Designing a minibinder against a Tessaracoccus DUF6966 protein

A binder for this site on the DUF6966 domain-containing protein from Tessaracoccus has to handle mixed chemistry. Nonpolar side chains on helices lie beside charged residues and loops with exposed backbone, so covering the greasy surface must be reconciled with satisfying the polar groups around it. All structures and binding effects described here were computed, and none was measured.

Target sequence: MTNDQDVQARTASFLAHAREVEAILQEAGEVKWLQWISRAIADVEASRVAGFELVLAGFRGGMGSFNDFVIHPLNGHTVTRDAVEQVNDRLRREASAAVADARFVTRALGR

Starting 65-residue binder: MKRRAVVELDAPFGKSFEEIRKIVLEELRKRLPDYDFSGLEEDNFDPRYILLPGGVHYRVTVELN

The predicted pose of the binder on its target:
């Protein structure tokens, strides 16, 4: 059974993971996905359901979604080739955790 | 320039947002009986929320065409 304390804890967890994603993307010099995660963080901080939905939408479907995104020097990112695997593994771990939190909260909000 | 309307309601946790939109539209039809709501889509509704011990207080901003 969902209670407000669980939703509050998952919202805090979402923000912590989303801020890690934001930091990774900013360090890499990524513009598009940085704008996306920064917008989602701002919306969630304003108690807007849209913030969680924006993150979930980035993972839904097709070519060009966040699922296809890779931090890589060939994509113009500030990352050494030796660090590519580690940076992307960390990015995926943090993003997946944020998605899990967003799914929990949106289910509590009748998504 | 688009019009905006605001509707507030309390709902239990897990009440579908499809149902919440229906309640919001029913209220708006009373306030604006001559307005044509048929063109509104999910993106026209911008819910904000405050958590309650057993549910949610929604403040739904609706962007009208």
């Amino acid at each position: 059974m969902t209670n407000d304390q669980d939703v509050q804890a998952r919202t805090a967890s979402f923000l912590a993971h989303a801020r890690e994603v934001e930091a990774i993307l900013q360090e890499a010099g990524e513009v598009k996905w940085l704008q996306w995660i920064s917008r989602a963080i701002a919306d969630v901080e304003a108690s807007r359901v849209a913030g969680f939905e924006l993150v979930l939408a980035g993972f839904r479907g097709g070519m060009g979604s966040f699922n296809d995104f890779v931090i890589h020097p060939l994509n113009g990112h500030t990352v050494t080739r030796d660090a590519v695997e580690q940076v992307n593994d960390r990015l995926r771990r943090e993003a997946s955790a944020a998605v899990a939190d967003a799914r929990f909260v949106t289910r509590a909000l009748g998504r | 320039m688009k019009r905006r309307a605001v509707v507030e309601l309390d709902a239990p946790f897990g009440k579908s947002f499809e149902e919440i939109r229906k309640i919001v539209l029913e209220e708006l039809r009373k306030r604006l009986p001559d307005y044509d709501f048929s063109g509104l889509e999910e993106d026209n509704f911008d819910p904000r929320y405050i958590l309650l011990p057993g549910g949610v207080h929604y403040r739904v901003t609706v962007e009208l065409n």

In the starting model, the binder's second strand ran along target residues S47 to V49, with backbone hydrogen bonds from binder P47 and Y49. Binder F13 and L51 lay against the target's N-terminal region, while binder G14, F17, V56 and Y58 met target A108 to G110. Each round altered the best design so far and was compared with it.

Round 1 made the binder changes D46Q/R48Q, and the variant ranked worse. Binder D46 had formed a salt bridge with target R48, whereas Q46 found no steady contact. Binder Q48 removed a close pairing of positive charges and hydrogen-bonded to the backbone of target A46, but binder P47 lost its backbone bond to target V49. The losses apparently outweighed the relief, and the starting design was kept.

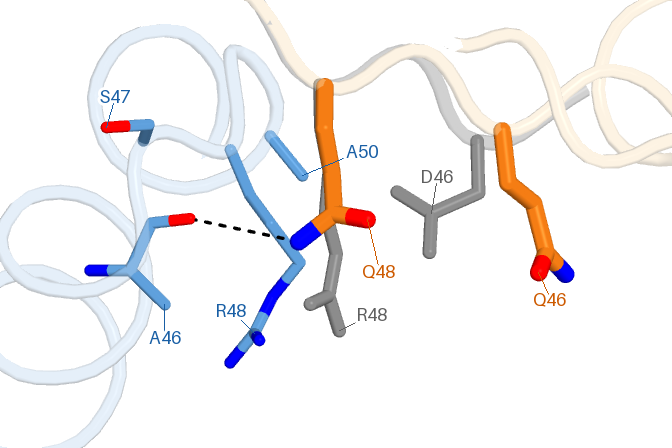
Binder changes D46Q/R48Q near target A46, S47, R48 and A50, with old side chains gray, new ones orange and target residues blue. The close-ups each come from a single predicted structure, whose polar contacts are dashed; the discussion ignores those that don't recur across predictions.

In round 2, S16Q/Y58I gave a far poorer predicted binder. Binder S16 had only grazed target G110, while Y58 had hydrogen-bonded to the backbone of target L109. Isoleucine is shorter and cannot make that side-chain bond, which may have mattered, although the two changes were not separated. The model could not place the variant reliably.

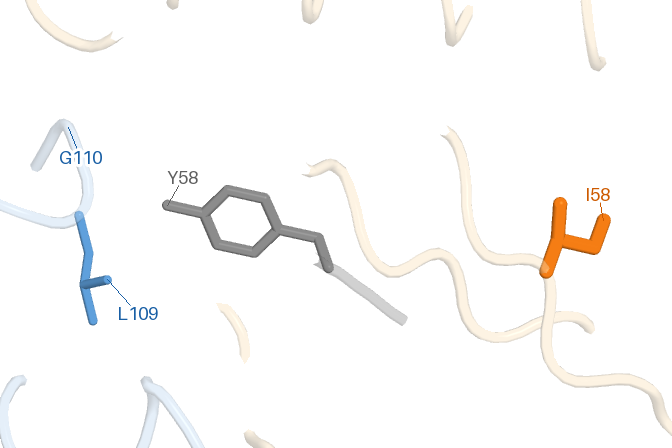
Binder Y58I, overlaid on the earlier pose, near target L109 and G110.

Round 3 introduced L52K/Y58W, which the calculation favored. Binder position 52, in a loop, merely brushed target D4 before and after. On the third strand, W58 exchanged the tyrosine's hydrogen bond for packing against target L109, a plausible use of a broad ring beside a leucine. Binder Y49 also gained contact with target R48, though binder P47 lost its bond and packing with target V49. Both changes were carried forward.

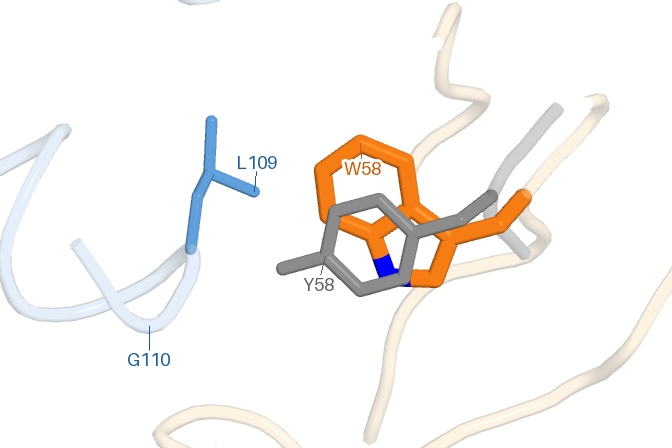
Binder Y58W beside target L109 and G110.

With V24A/Y49F in round 4, the design ranked far worse. Binder V24, in the first helix, had no steady target contact, whereas Y49 had touched target S47, R48 and L109. Shrinking the valine may have loosened the binder's own fold, or the tyrosine hydroxyl may have been missed. No dependable pose emerged to distinguish these possibilities.

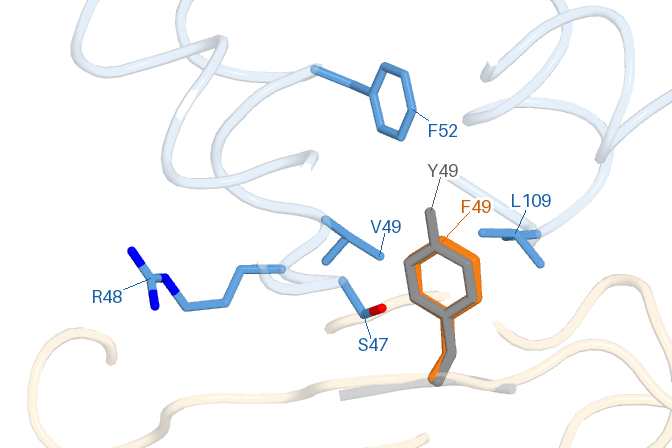
Binder Y49F among target S47, R48, V49, F52 and L109.

The single change P47L, in round 5, was predicted to improve binding. The binder's proline had by then only skimmed the target, but leucine restored both the backbone hydrogen bond and the packing with target V49. Unlike proline, leucine has a backbone NH and a projecting nonpolar side chain, either of which could help here. Binder F17 gained packing on target V49, L109 and G110, while binder F13 withdrew from target T2, V7 and A108. This became the best design so far.

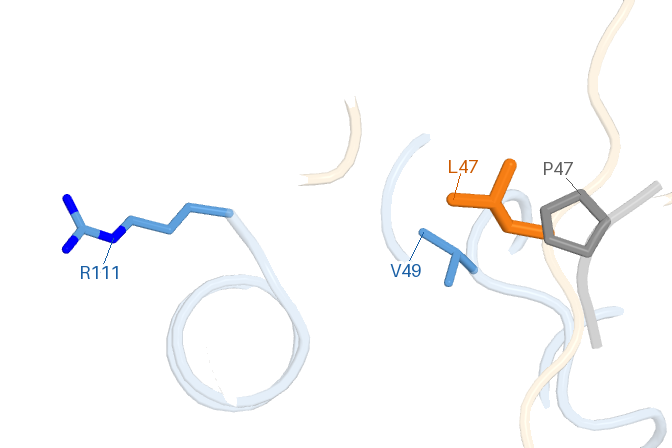
Binder P47L with target V49 and R111.

Round 6 tested S16T/Y49M, and the calculation strongly disfavored it. Binder S16 was peripheral, but Y49 had been bonded to the backbone of target S47 and nestled against target V49 and L109. A flexible methionine may fill that space less well than a flat ring, though without a reliable pose this remained conjecture.

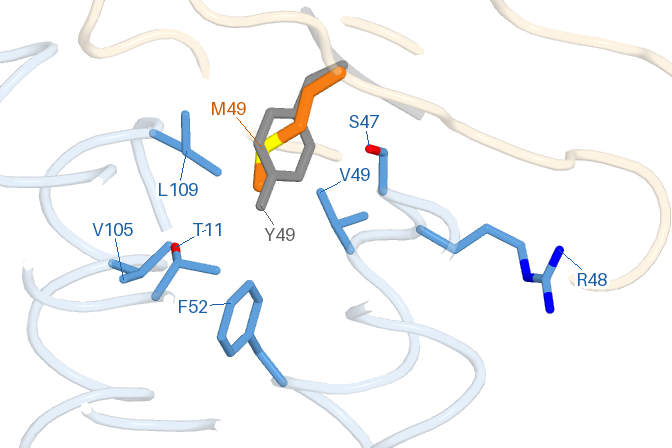
Binder Y49M amid target T11, S47, R48, V49, F52, V105 and L109.

Round 7 brought D46N/Y49W, which was less likely to bind, by the model. Binder W49 kept the backbone bond to target S47 and extended its packing to target R48 and F52. Neutral binder N46 still leaned on target R48 but could no longer form the salt bridge. Other contacts appeared, including binder F17 with target T106, so the interface grew without ranking better. The lost charge pair or the larger ring could have been responsible.

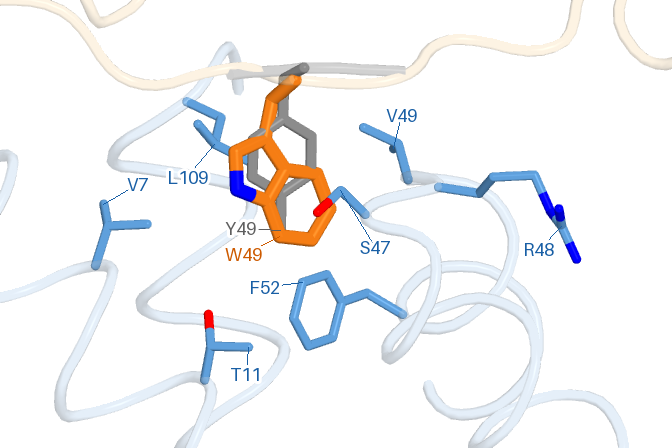
Binder Y49W amid target V7, T11, S47, R48, V49, F52 and L109.

In round 8, L47P/W58Y restored two starting residues and ranked far worse. Binder P47 retained the contacts with target V49 this time, while Y58 traded the tryptophan's packing on target V49 and L109 for its old hydrogen bond. Binder K52 was still present, so the earlier gains probably owed more to L47 and W58 together than to the lysine. Both stayed in the best design so far.

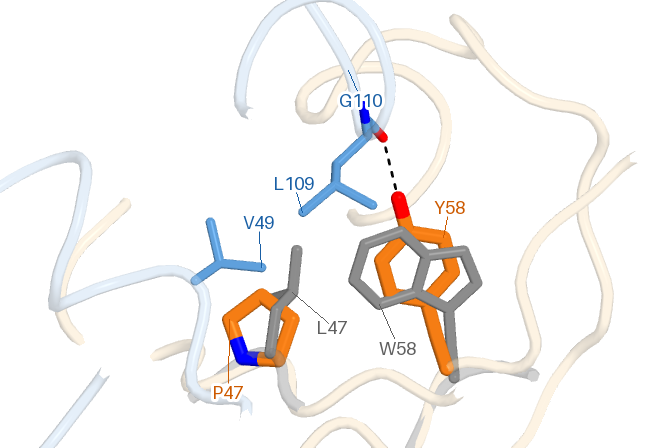
Binder L47P/W58Y near target V49, L109 and G110.

D46T/L51D, in round 9, was predicted to impair binding severely. Binder D46 had paired with target R48, and L51 had rested on target D4, V7 and Q8. The variant removed the charge partner and put an acid where it would face a valine and another acid. Either could explain why no convincing complex was found.

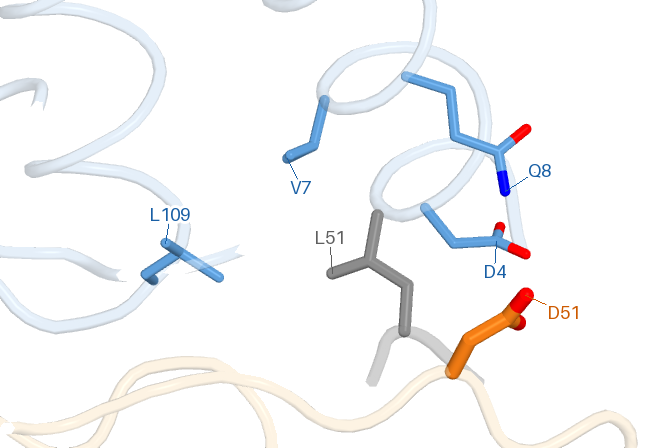
Binder L51D, overlaid on the earlier pose, near target D4, V7, Q8 and L109.

Round 10 tried Y49F alone, producing a poorer predicted binder. Binder F49 preserved the tyrosine's backbone bond and packing and added contact with target F52. These contacts did not explain the decline, and the tyrosine was retained.

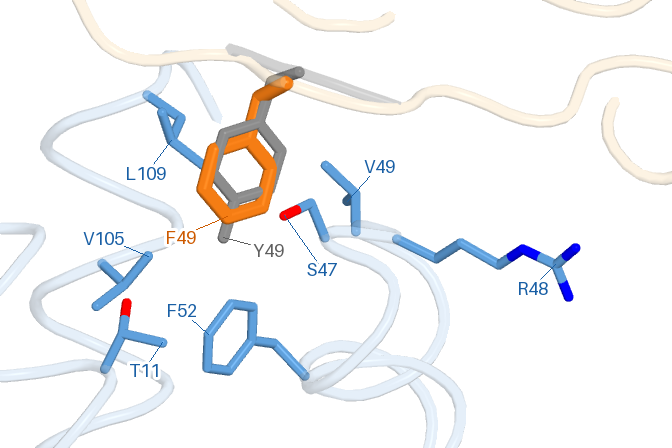
Binder Y49F amid target T11, S47, R48, V49, F52, V105 and L109.

After W58V in round 11, the design was much less likely to bind, by the model. Binder W58 had spanned target V49 and L109, and the valine variant had no trustworthy pose. Because this change came alone, it suggested that nonpolar character was insufficient at this position and that the reach of a large ring mattered.

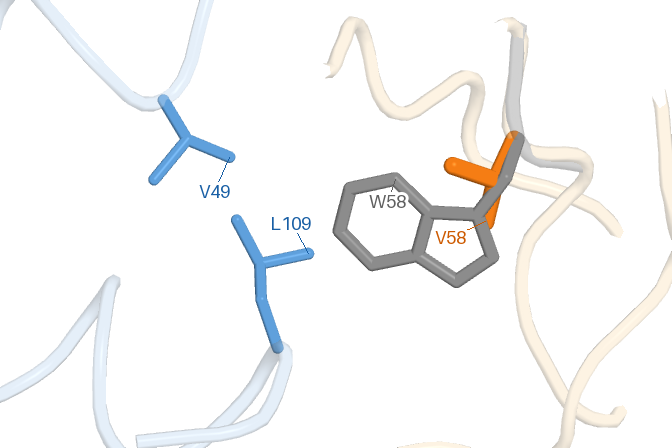
Binder W58V, overlaid on the earlier pose, beside target V49 and L109.

Round 12 combined P53Y/W58V and ranked far worse. Binder P53 had made only glancing contact with target D4. A tyrosine in that loop evidently could not compensate for removing the tryptophan from target V49 and L109, and the binder's placement was again uncertain.

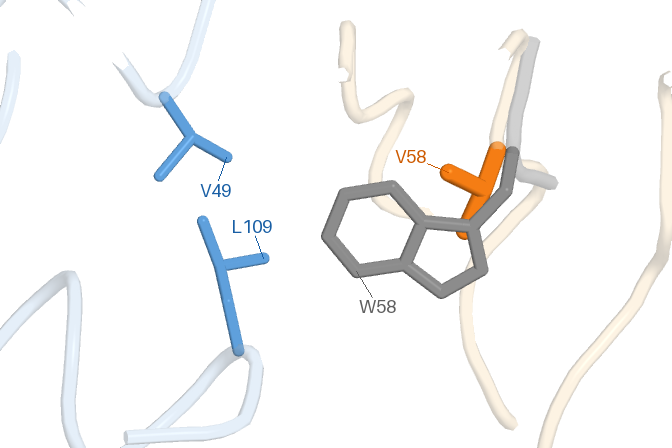
Binder W58V from the P53Y/W58V variant, overlaid on the earlier pose, beside target V49 and L109.

In round 13, K15G/P53S left predicted binding about unchanged. Binder K15 had lain loosely by target L109 and G110, and G15 made a backbone hydrogen bond with target R111. Binder S53 stayed as marginal as the proline, while binder F17 exchanged contact with target R111 for T106. The new bond brought no net benefit, and neither change was kept.

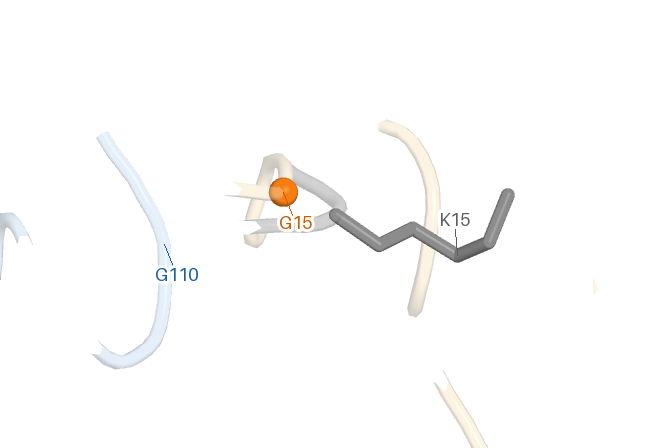
Binder K15G near target G110.

G14W, the change in round 14, was heavily disfavored by the calculation. Binder G14 had hydrogen-bonded through its backbone to target A108 and L109, whereas the variant could not be positioned with confidence. Glycine allows close approach and unusual backbone angles, and tryptophan probably denied the loop one or both.

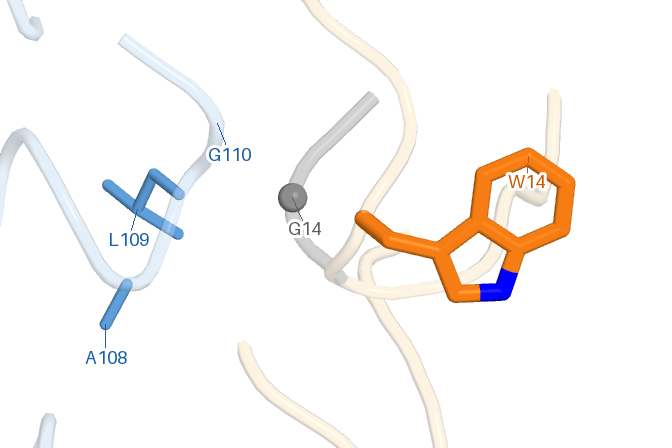
Binder G14W beside target A108, L109 and G110.

Round 15 made K15L, which ranked worse. Both lysine and leucine at this binder position hardly met target L109 and G110, so the contacts offered no explanation. A greasy side chain may simply have been a poor fit for a position with little to pack against.

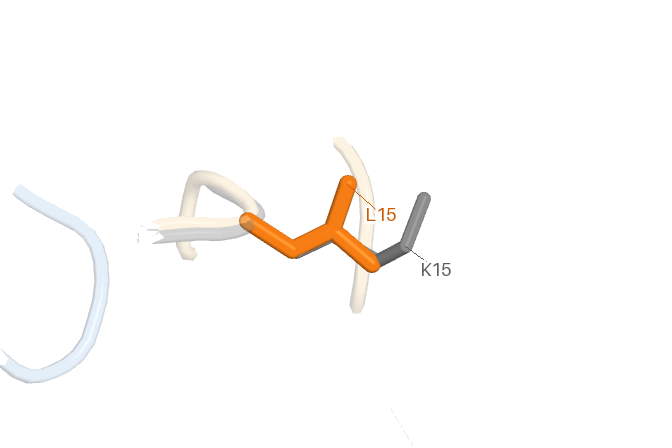
Binder K15L, with no target residue close enough to be drawn.

The pair F17V/Y49N in round 16 yielded a much poorer predicted binder, with no settled pose. Binder F17 had covered target V49 and L109 to R111, and binder Y49 had also packed on target V49 and L109. Replacing both rings with smaller side chains, one of them polar, probably uncovered much of this nonpolar patch.

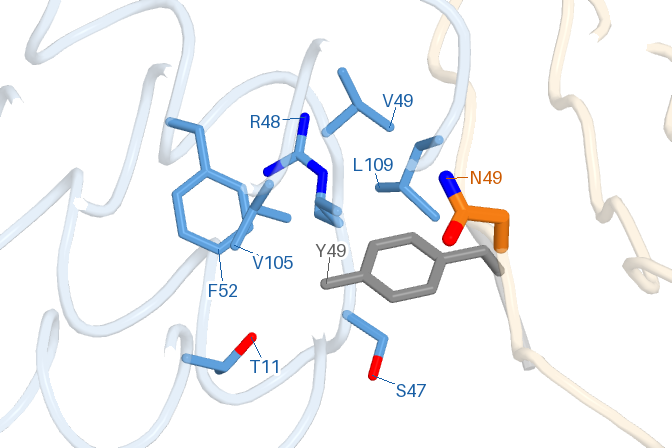
Binder Y49N, overlaid on the earlier pose, amid target T11, S47, R48, V49, F52, V105 and L109.

Round 17 tested D46K/L51R, and a large loss of binding was predicted. Lysine put a positive charge where binder D46 had paired with target R48, and arginine replaced the leucine lying on target V7. Any attraction to nearby target D4 was apparently insufficient, and no credible pose resulted. As in round 9, the effects at the two positions could not be separated.

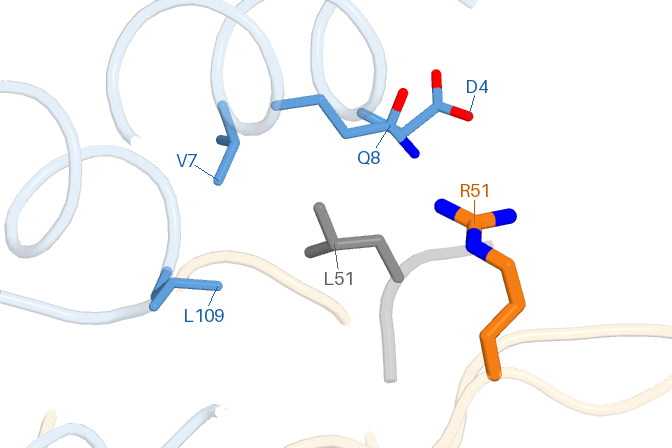
Binder L51R, overlaid on the earlier pose, near target D4, V7, Q8 and L109.

In round 18, Y49F/L51P was more likely to bind, by the model. Binder P51 kept the leucine's contacts with target D4, V7 and Q8, while F49 added target V7 and F52 to the tyrosine's partners. Binder P53 settled against target D4, although binder F17 lost its backbone bond to target G110. Since Y49F alone had ranked worse in the same background, the proline made the difference, perhaps by stiffening the strand or leaving room for the ring to reach target V7. Proline was not tested with the tyrosine, and both changes were carried forward.

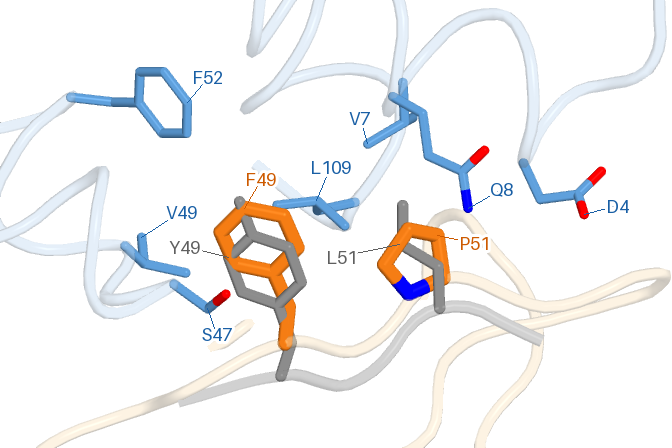
Binder Y49F/L51P with target D4, V7, Q8, S47, V49, F52 and L109.

Round 19 introduced F13M/R48I and ranked better. Binder F13 had touched target N3 and D4, and the more flexible M13 also reached target V7, A108 and L109. Binder I48 kept the packing on target S47 and R48 without setting arginine against arginine. Binder F17 regained its bond to target G110, while binder P53 lost its packing on target D4. Broader packing and reduced repulsion could both have contributed, and both changes were kept.

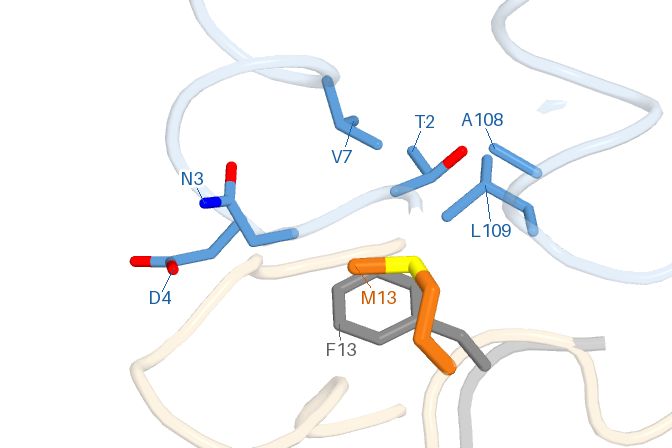
Binder F13M among target T2, N3, D4, V7, A108 and L109.

That variant was the best overall, carrying F13M/P47L/R48I/Y49F/L51P/L52K/Y58W. It ranked far better than the start, and its interface was predicted with confidence.

Final binder sequence: MKRRAVVELDAPMGKSFEEIRKIVLEELRKRLPDYDFSGLEEDNFDLIFIPKPGGVHWRVTVELN

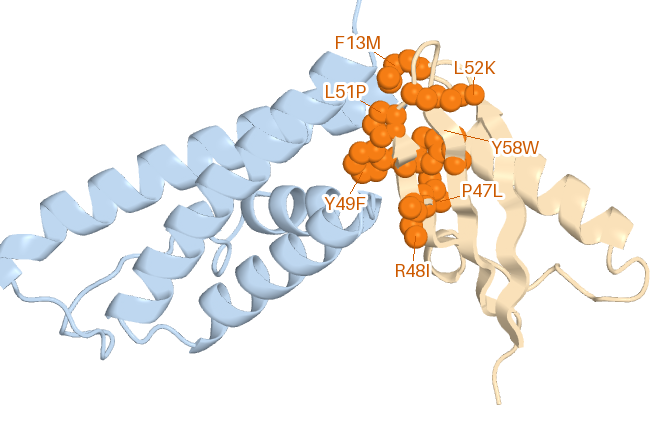
The whole final complex, with the target pale blue, the binder pale orange and side chains that differ from the start as orange spheres.

For this target, the predictions favor nonpolar cover over target V7, V49, F52 and L109, held in place by backbone hydrogen bonds to target S47, V49, A108 and G110. On the binder, that means aromatic rings at 17, 49 and 58, with tryptophan preferred at 58, supported by leucine at 47 and valine at 56. Phenylalanine at 49 was favored only alongside proline at 51, and methionine at 13 was favored together with isoleucine at 48. Glycine suits the close approach at 14, and aspartate at 46 supplies a partner for target R48.

The calculations argue against bulk at binder position 14, a small side chain at 58 and leucine at 15. Less directly, because the changes came in pairs, they discourage removing the acid at 46, placing a charge at 51 or giving up the rings at 17 and 49. Added contacts alone did not reliably signal a better predicted binder.